Researcher: The target is a GCN5 family acetyltransferase: MIRKYSEKDIESVLHVWLKTSIKAHNFIPPEFWESELESMRNIYIPASELFVYEQDSNVVGFYALKDNELAAIFLLPECQGHGVGKQLLSHAKEQREELRLTVYKENRASYDFYLSQGFKVINEEVGQKTGHLQYVMISGS

The starting design is a 64-residue minibinder: DEELEREIEYFLGSGMRPDSFEGEKLVNKIVAMYKAKPPKSKKVRGLYKRLQEYIKHNSFFIPS

Co-folded model of the target and the binder:
Amino acid sequence: MIRKYSEKDIESVLHVWLKTSIKAHNFIPPEFWESELESMRNIYIPASELFVYEQDSNVVGFYALKDNELAAIFLLPECQGHGVGKQLLSHAKEQREELRLTVYKENRASYDFYLSQGFKVINEEVGQKTGHLQYVMISGS
Amino acid sequence: DEELEREIEYFLGSGMRPDSFEGEKLVNKIVAMYKAKPPKSKKVRGLYKRLQEYIKHNSFFIPS
């Protein structure tokens, strides 16, 4: 079930974020993601609105919003293929009239997922910290 | 208290973005100092709250 994040979830959210980021972005050294853990804890998570997907008393996925920006859907690989990602995205769409996100061009799976969910590319950017190309996508209404 | 105050004032006065490599490093240092020895001074606690608000309003987004 999807519920609002609380401070007790911090370690679970960091775990999900790290594991999924490393796996989804094998074109970026895992050391980059590991180096961002404390920044996630101290900067980005506190500045964001998060919702978690809880399954059997475990946080297995989440999303984050800041204004109309959506972080990617973060979902443990073992929980994929059961519609959880679509449930998280539908929940996020209910929170805003329009969502904007970025996704690495080389993350084909996530890009294809957002396309399938009605997002469209409006721009391309280079990730400042990674040097890799990202698509900027917005939700269709 | 004095070292923590100096670091916070430096960060806030620098125009440094909290979501830059340099900004992340300094913020993480400041948070670690705060957690290790929470300040007793009302002035320094107030500065820390200003830092938190600055970060909230000047960070763009979670790495993804």

How does it sit?

Modeller: The structures and binding effects are all computed, and only experiments could confirm them. The binder's second helix lays Glu24, Val27, Asn28 and Val31 along the target's helical stretch from Glu36 to Tyr44. Binder Asp19 and Phe21 reach target Lys129, while Ile55 and Lys56, in the third helix, meet target Ile43 and Lys66. The binder's tail loop runs past target Trp17, Met40, Ala71 and Phe74.

Researcher: With that as the current lead, what does Lys56Val do?

Modeller: It is inferior by the score. Lys56 hydrogen-bonds through its backbone to target Lys66, and the variant cannot be placed reliably. Valine's branched side chain may suit the helix poorly.

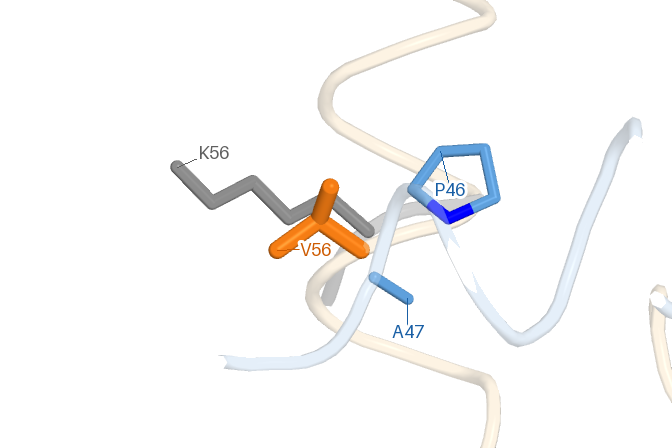
Lys56Val near target Pro46 and Ala47, with the old side chain gray, the new one orange and target residues blue. Dashes in these pictures mark polar contacts in a single prediction; the text counts only contacts that most of the models share.

Researcher: And Asp19Ala?

Modeller: By the score, it is inferior. This loop aspartate rests against target Tyr44, its backbone bonding to Lys129. With alanine the binding arrangement is uncertain, so the side chain may help position the loop.

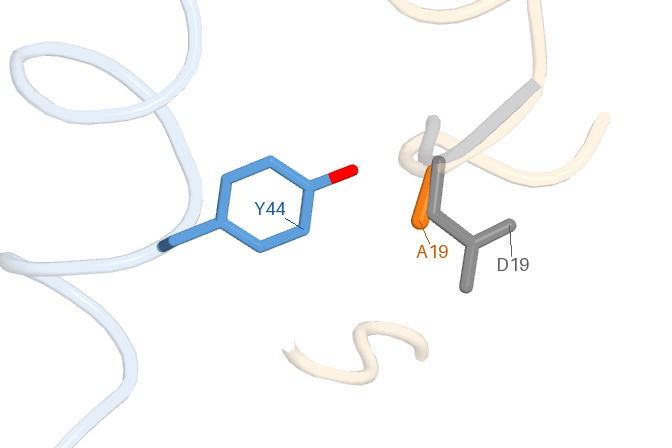
Asp19Ala beside target Tyr44.

Researcher: What about Glu24Thr?

Modeller: That is far inferior. Glu24 hydrogen-bonds to target Ser39 and Tyr44, lies against Ile43 and forms a salt bridge with Lys129. No dependable fit emerges for threonine, which is probably too short to span these partners and lacks the charge.

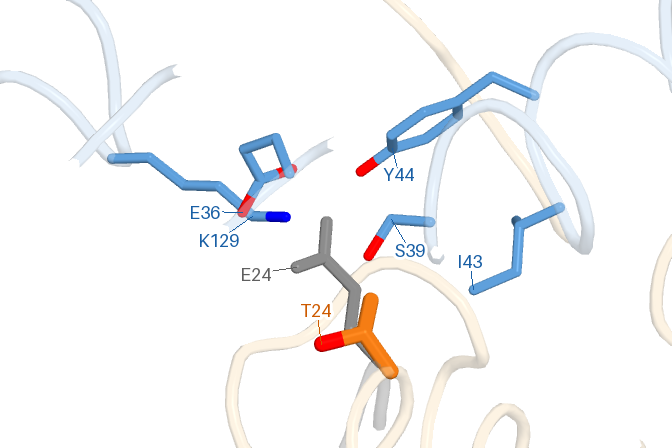
Glu24Thr among target Ser39, Tyr44 and Lys129.

Researcher: How does Phe60Asp fare?

Modeller: It scores about level and is not kept. In the tail, Phe60 only grazes target Lys66. Aspartate sits near the like-charged target Glu69, perhaps offsetting new contacts from binder Ser59 and Phe61 to target Lys66 and Leu65.

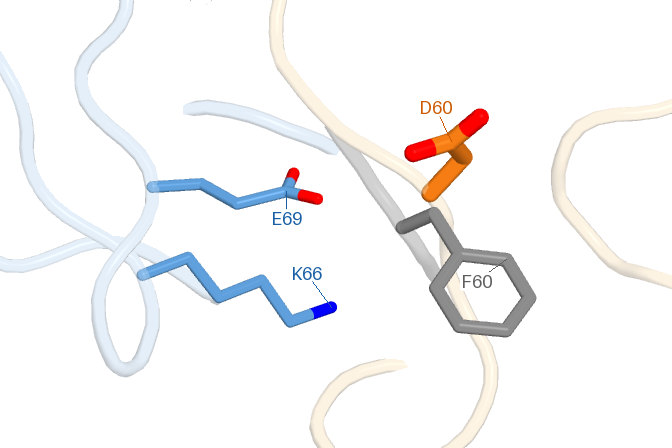
Phe60Asp near target Lys66 and Glu69.

Researcher: What of Val31Ala with Lys56Met?

Modeller: The pair is far inferior by the score. Val31 touches target Asn42, and Lys56 bonds to target Lys66, but the variant has no trustworthy placement. Alanine may give up useful packing, though neither edit is isolated.

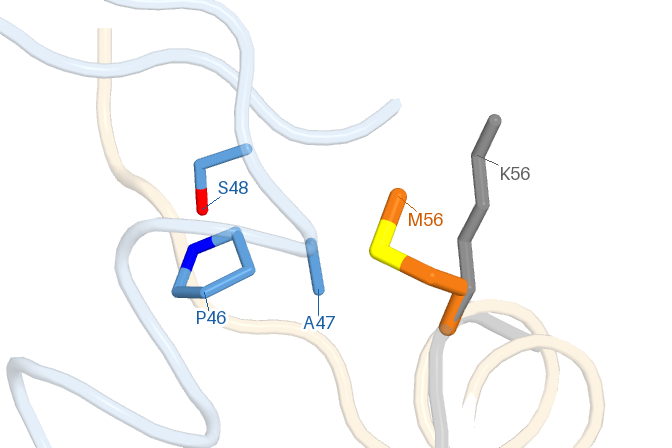
Lys56Met, laid onto the earlier design's pose, near target Pro46, Ala47 and Ser48.

Researcher: And Asn28Glu?

Modeller: It comes out far inferior. Asn28 lies against target Glu38 and hydrogen-bonds to Ser39 and Asn42. The variant's position is unresolved; a longer side chain may misfit here, with added repulsion from Glu38.

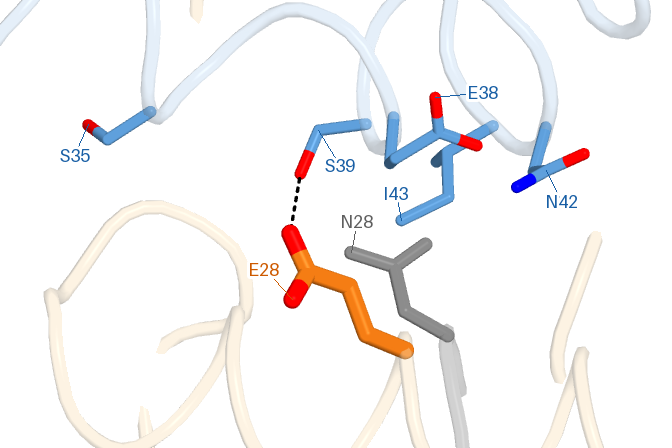
Asn28Glu beside target Glu38, Ser39 and Asn42.

Researcher: What happens with Phe21Leu?

Modeller: The score hardly moves, and the current lead stays. Both side chains lean on target Lys129 from the second helix, suggesting that this contact needs no aromatic ring.

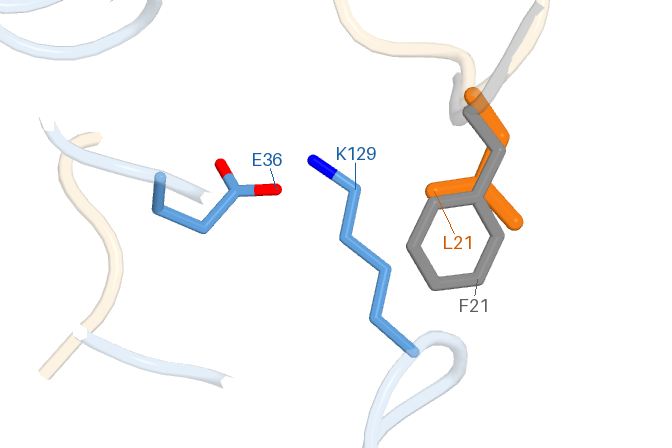
Phe21Leu near target Glu36 and Lys129.

Researcher: What about Ser59Ala?

Modeller: It is superior by the score and becomes the current lead. Serine in this loop skims target Ile43 and Lys66; alanine also brushes Tyr44 and Ala47. Dropping the hydroxyl may suit these largely nonpolar neighbours, though such light contacts explain little.

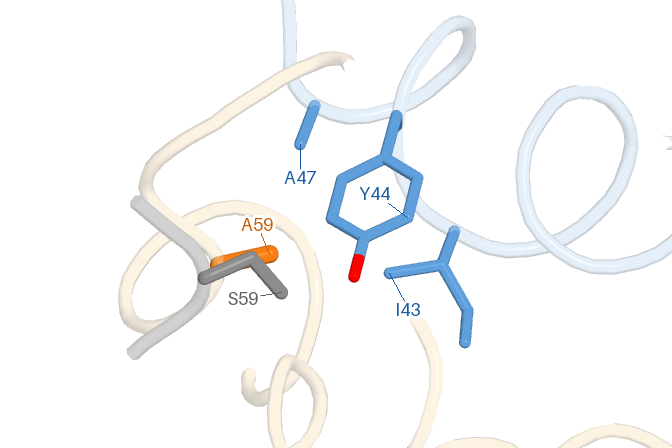
Ser59Ala near target Ile43, Tyr44 and Ala47.

Researcher: How does the round with Phe61Arg and Ser64Asn go?

Modeller: It is far inferior to the current lead. Arg61 trades packing against target Glu69 for a salt bridge with Glu125, close to the positive Arg100. Asn64 leaves target Phe74 for hydrogen bonds with Thr102 and Tyr104. Binder Ile62 and Pro63 also gain contacts, so the tail may shift unfavorably, through either edit or both.

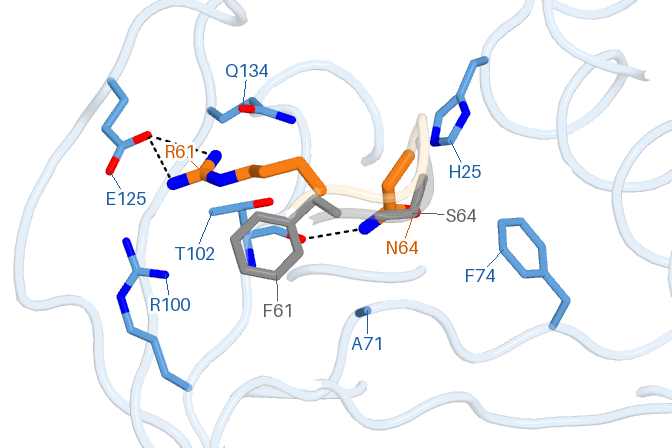
Phe61Arg and Ser64Asn with target Phe74, Arg100, Thr102 and Glu125.

Researcher: And Glu24Ile?

Modeller: By the score it is far inferior, with no reliable binding arrangement. Isoleucine offers bulk but cannot reproduce glutamate's bonds to target Ser39, Tyr44 and Lys129. As with threonine, that polar network seems to matter more than relieving repulsion from target Glu36.

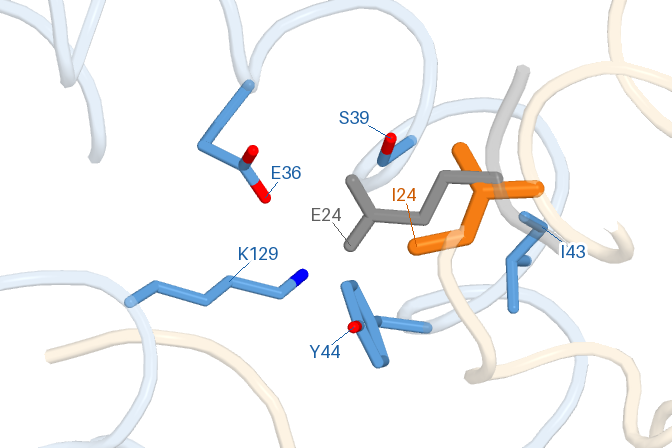
Glu24Ile among target Glu36, Ser39, Tyr44 and Lys129.

Researcher: What of His57Lys with Phe61Thr?

Modeller: Together they are superior, and both carry forward. Position 57, in the third helix, only brushes target Lys66 either way. Thr61 retains the contact with target Glu69 and adds Ala71. Binder Ala59 gains a backbone hydrogen bond to target Lys66, and binder Ile62 reaches target Phe74. The smaller threonine may let the tail settle, but the credit cannot be divided.

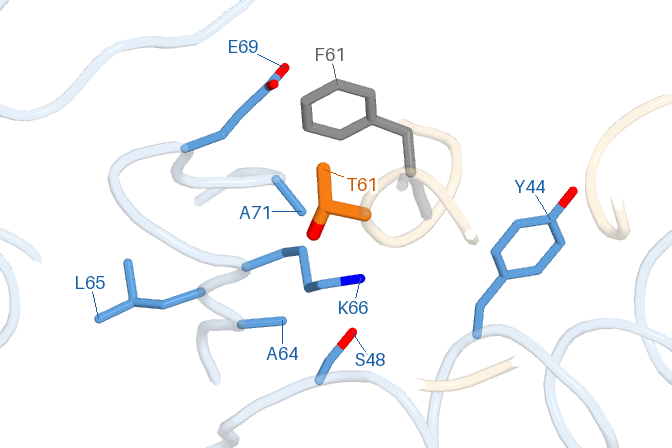
Phe61Thr near target Lys66, Glu69 and Ala71.

Researcher: How does Asp19Asn fare?

Modeller: It is far inferior by the score. Aspartate meets target Tyr44 and Lys129, whereas the variant cannot be positioned with confidence. Asparagine is similar in size but, like alanine, neutral, which suggests the negative charge matters.

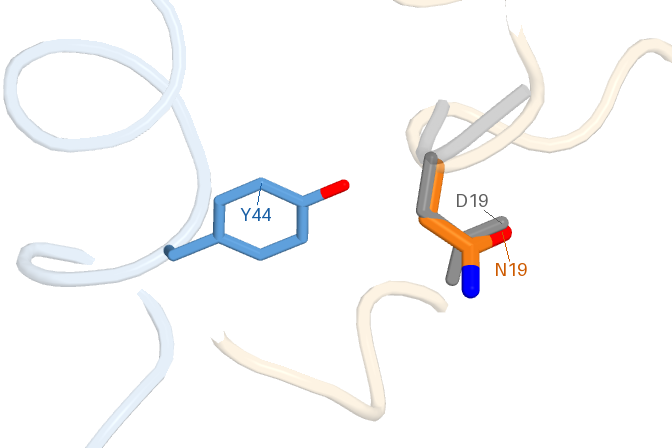
Asp19Asn beside target Tyr44.

Researcher: And Phe21Pro with Ile62Phe?

Modeller: That round is inferior. Pro21 loses the contact with target Lys129. Binder Phe62 stays among target Met40, Tyr44 and Phe74, exchanging Trp17 and Leu50 for Ile45 and Ser48. Binder Ala59 and Thr61 lose their links to target Lys66 and Ala71. Either edit could be responsible.

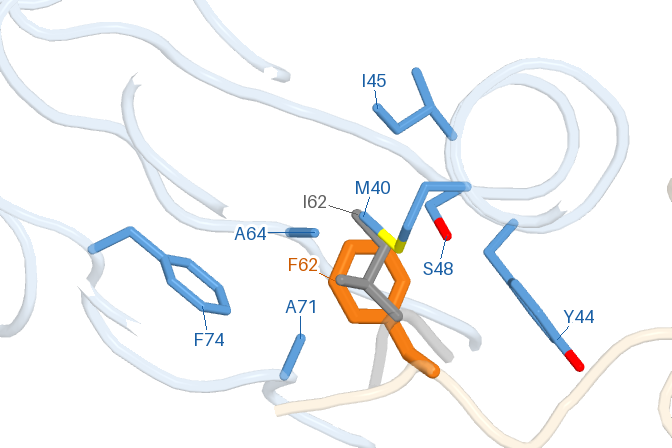
Ile62Phe among target Met40, Tyr44, Ile45 and Phe74.

Researcher: What does Phe60Lys do?

Modeller: It proves superior by the score and joins the current lead. Phenylalanine grazes target Tyr44, and lysine lightly touches both Tyr44 and Gln128. Those contacts do not explain the gain, though lysine may suit a position with so little packing.

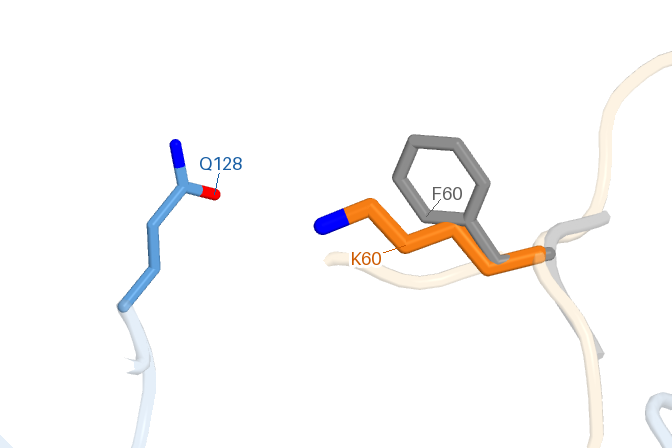
Phe60Lys near target Gln128.

Researcher: What about Ile62Ala with Pro63Phe?

Modeller: The combination is far inferior. Ile62 fills a hydrophobic patch formed by target Trp17, Met40, Tyr44, Ala64 and Ala71, while alanine scarcely reaches Tyr44. Phe63 takes over the patch, but binder Asp19 and Phe21 lose hold of target Lys129. Filling it from the neighbouring position may pull the binder out of alignment.

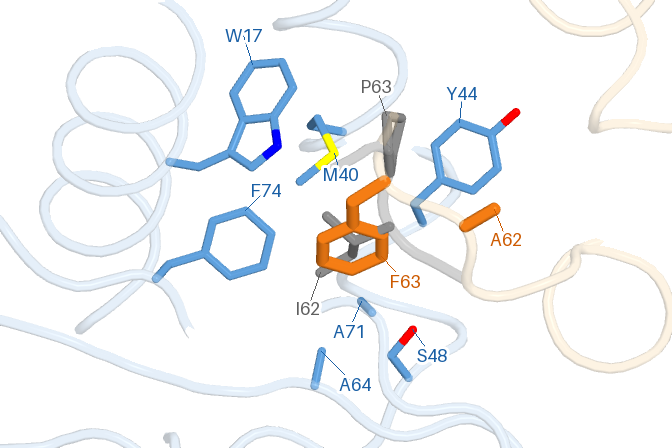
Ile62Ala and Pro63Phe among target Trp17, Met40, Tyr44 and Phe74.

Researcher: And Ala59Leu with Lys60Ile?

Modeller: By the score, these are far inferior. Leu59 presses on target Ile43 and Tyr44 in place of the backbone bond to Lys66, and Ile60 meets target Glu69. Binder Lys35 gains a bond to target Asn42, but binder Ile55 and Thr61 lose target Ile43 and Ala71. Leucine may crowd Ile55 away, although the two edits are not separated.

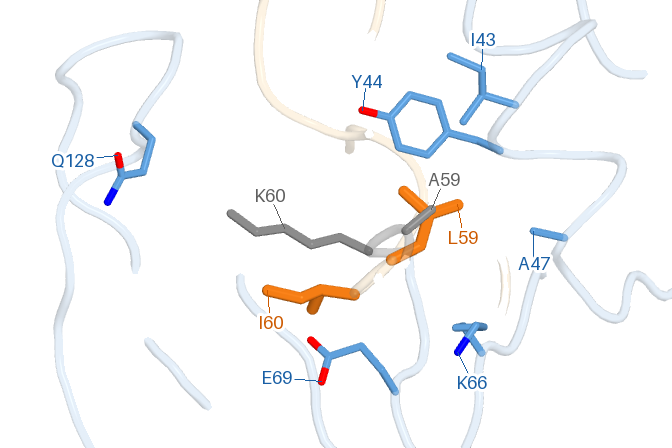
Ala59Leu and Lys60Ile near target Ile43, Tyr44, Lys66 and Glu69.

Researcher: How does Asn28Gln fare?

Modeller: It is far inferior to the current lead. Glutamine keeps the contacts with target Glu38 and Ser39 but loses the hydrogen bond to Asn42, and binder Phe21 leaves target Phe32. Since glutamate also fares badly, the extra length looks costly even without a charge.

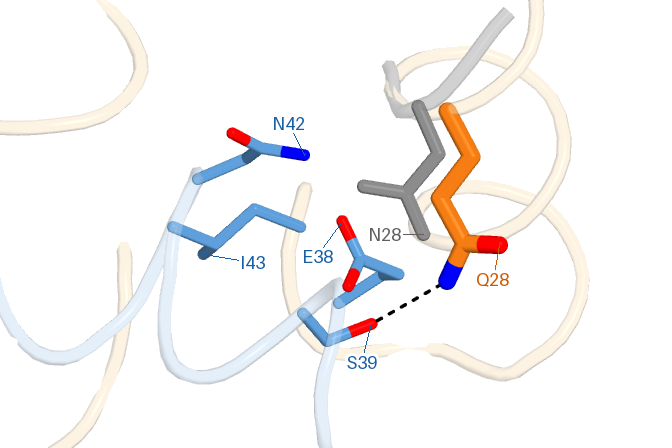
Asn28Gln beside target Glu38, Ser39 and Asn42.

Researcher: What happens with Ile62Val?

Modeller: It scores about the same and is not carried forward. Valine keeps most of the hydrophobic patch, trading target Trp17 for Phe74. Binder Thr61 adds contacts with target Ser48 and Lys66, possibly compensating for the smaller side chain.

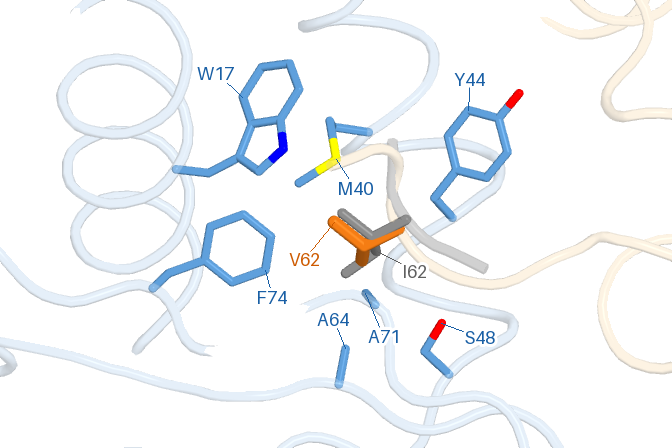
Ile62Val among target Trp17, Met40, Tyr44 and Phe74.

Researcher: And Ile62Phe with Ser64Asn?

Modeller: That round is roughly a tie, so the current lead stays. The ring reaches further across the patch, adding target Ile45, Phe62 and Phe74. Asn64 leaves target Ala71 and Phe74 to hydrogen-bond with Tyr104, Gln128, Thr130 and Gln134. Losses elsewhere, including binder Pro63's backbone bond to target Trp17, may cancel these gains.

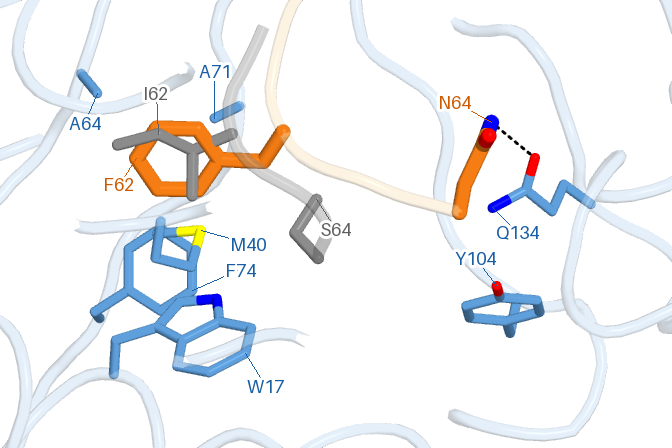
Ile62Phe and Ser64Asn with target Trp17, Phe74, Tyr104 and Gln134.

Researcher: Which design is best overall?

Modeller: The one carrying His57Lys, Ser59Ala, Phe60Lys and Phe61Thr. It is far superior to the start by the score, and its interface is predicted with confidence. Its sequence is: DEELEREIEYFLGSGMRPDSFEGEKLVNKIVAMYKAKPPKSKKVRGLYKRLQEYIKKNAKTIPS

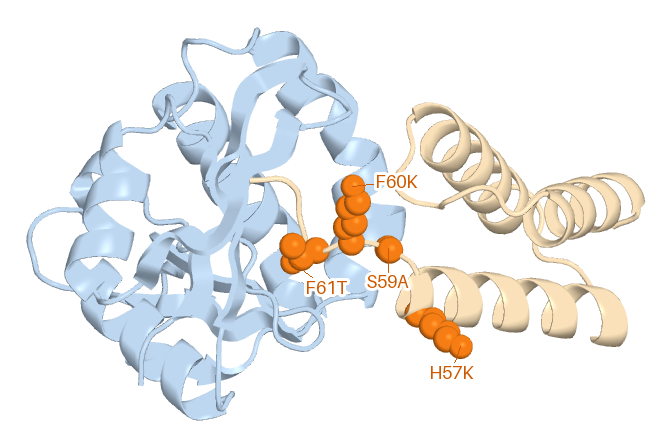
The final complex, with the target pale blue, the binder pale orange and side chains that differ from the start as orange spheres.

Researcher: What does this target want from a binder?

Modeller: The predictions favor a closely fitted polar set on the binder: a negative Asp19 by target Tyr44 and Lys129, Glu24 spanning target Ser39, Tyr44 and Lys129, and the short amide of Asn28 joining target Ser39 and Asn42. Even conservative replacements at 19 and 28 score poorly.

They also favor a hydrophobic side chain at binder position 62 for the patch around target Met40 and Tyr44, with isoleucine and valine about equal. Position 21 accepts phenylalanine or leucine, and nothing here supports replacing Val31 or Lys56. The tail does best with a small alanine at 59, lysine at 60 and threonine at 61, the last assessed only alongside Lys57.

The predictions argue against removing the charge at 19 or 24 and against lengthening 28. On the less direct evidence of paired edits, they also disfavor bulk at 59, arginine at 61 and moving the hydrophobic anchor from 62 to 63.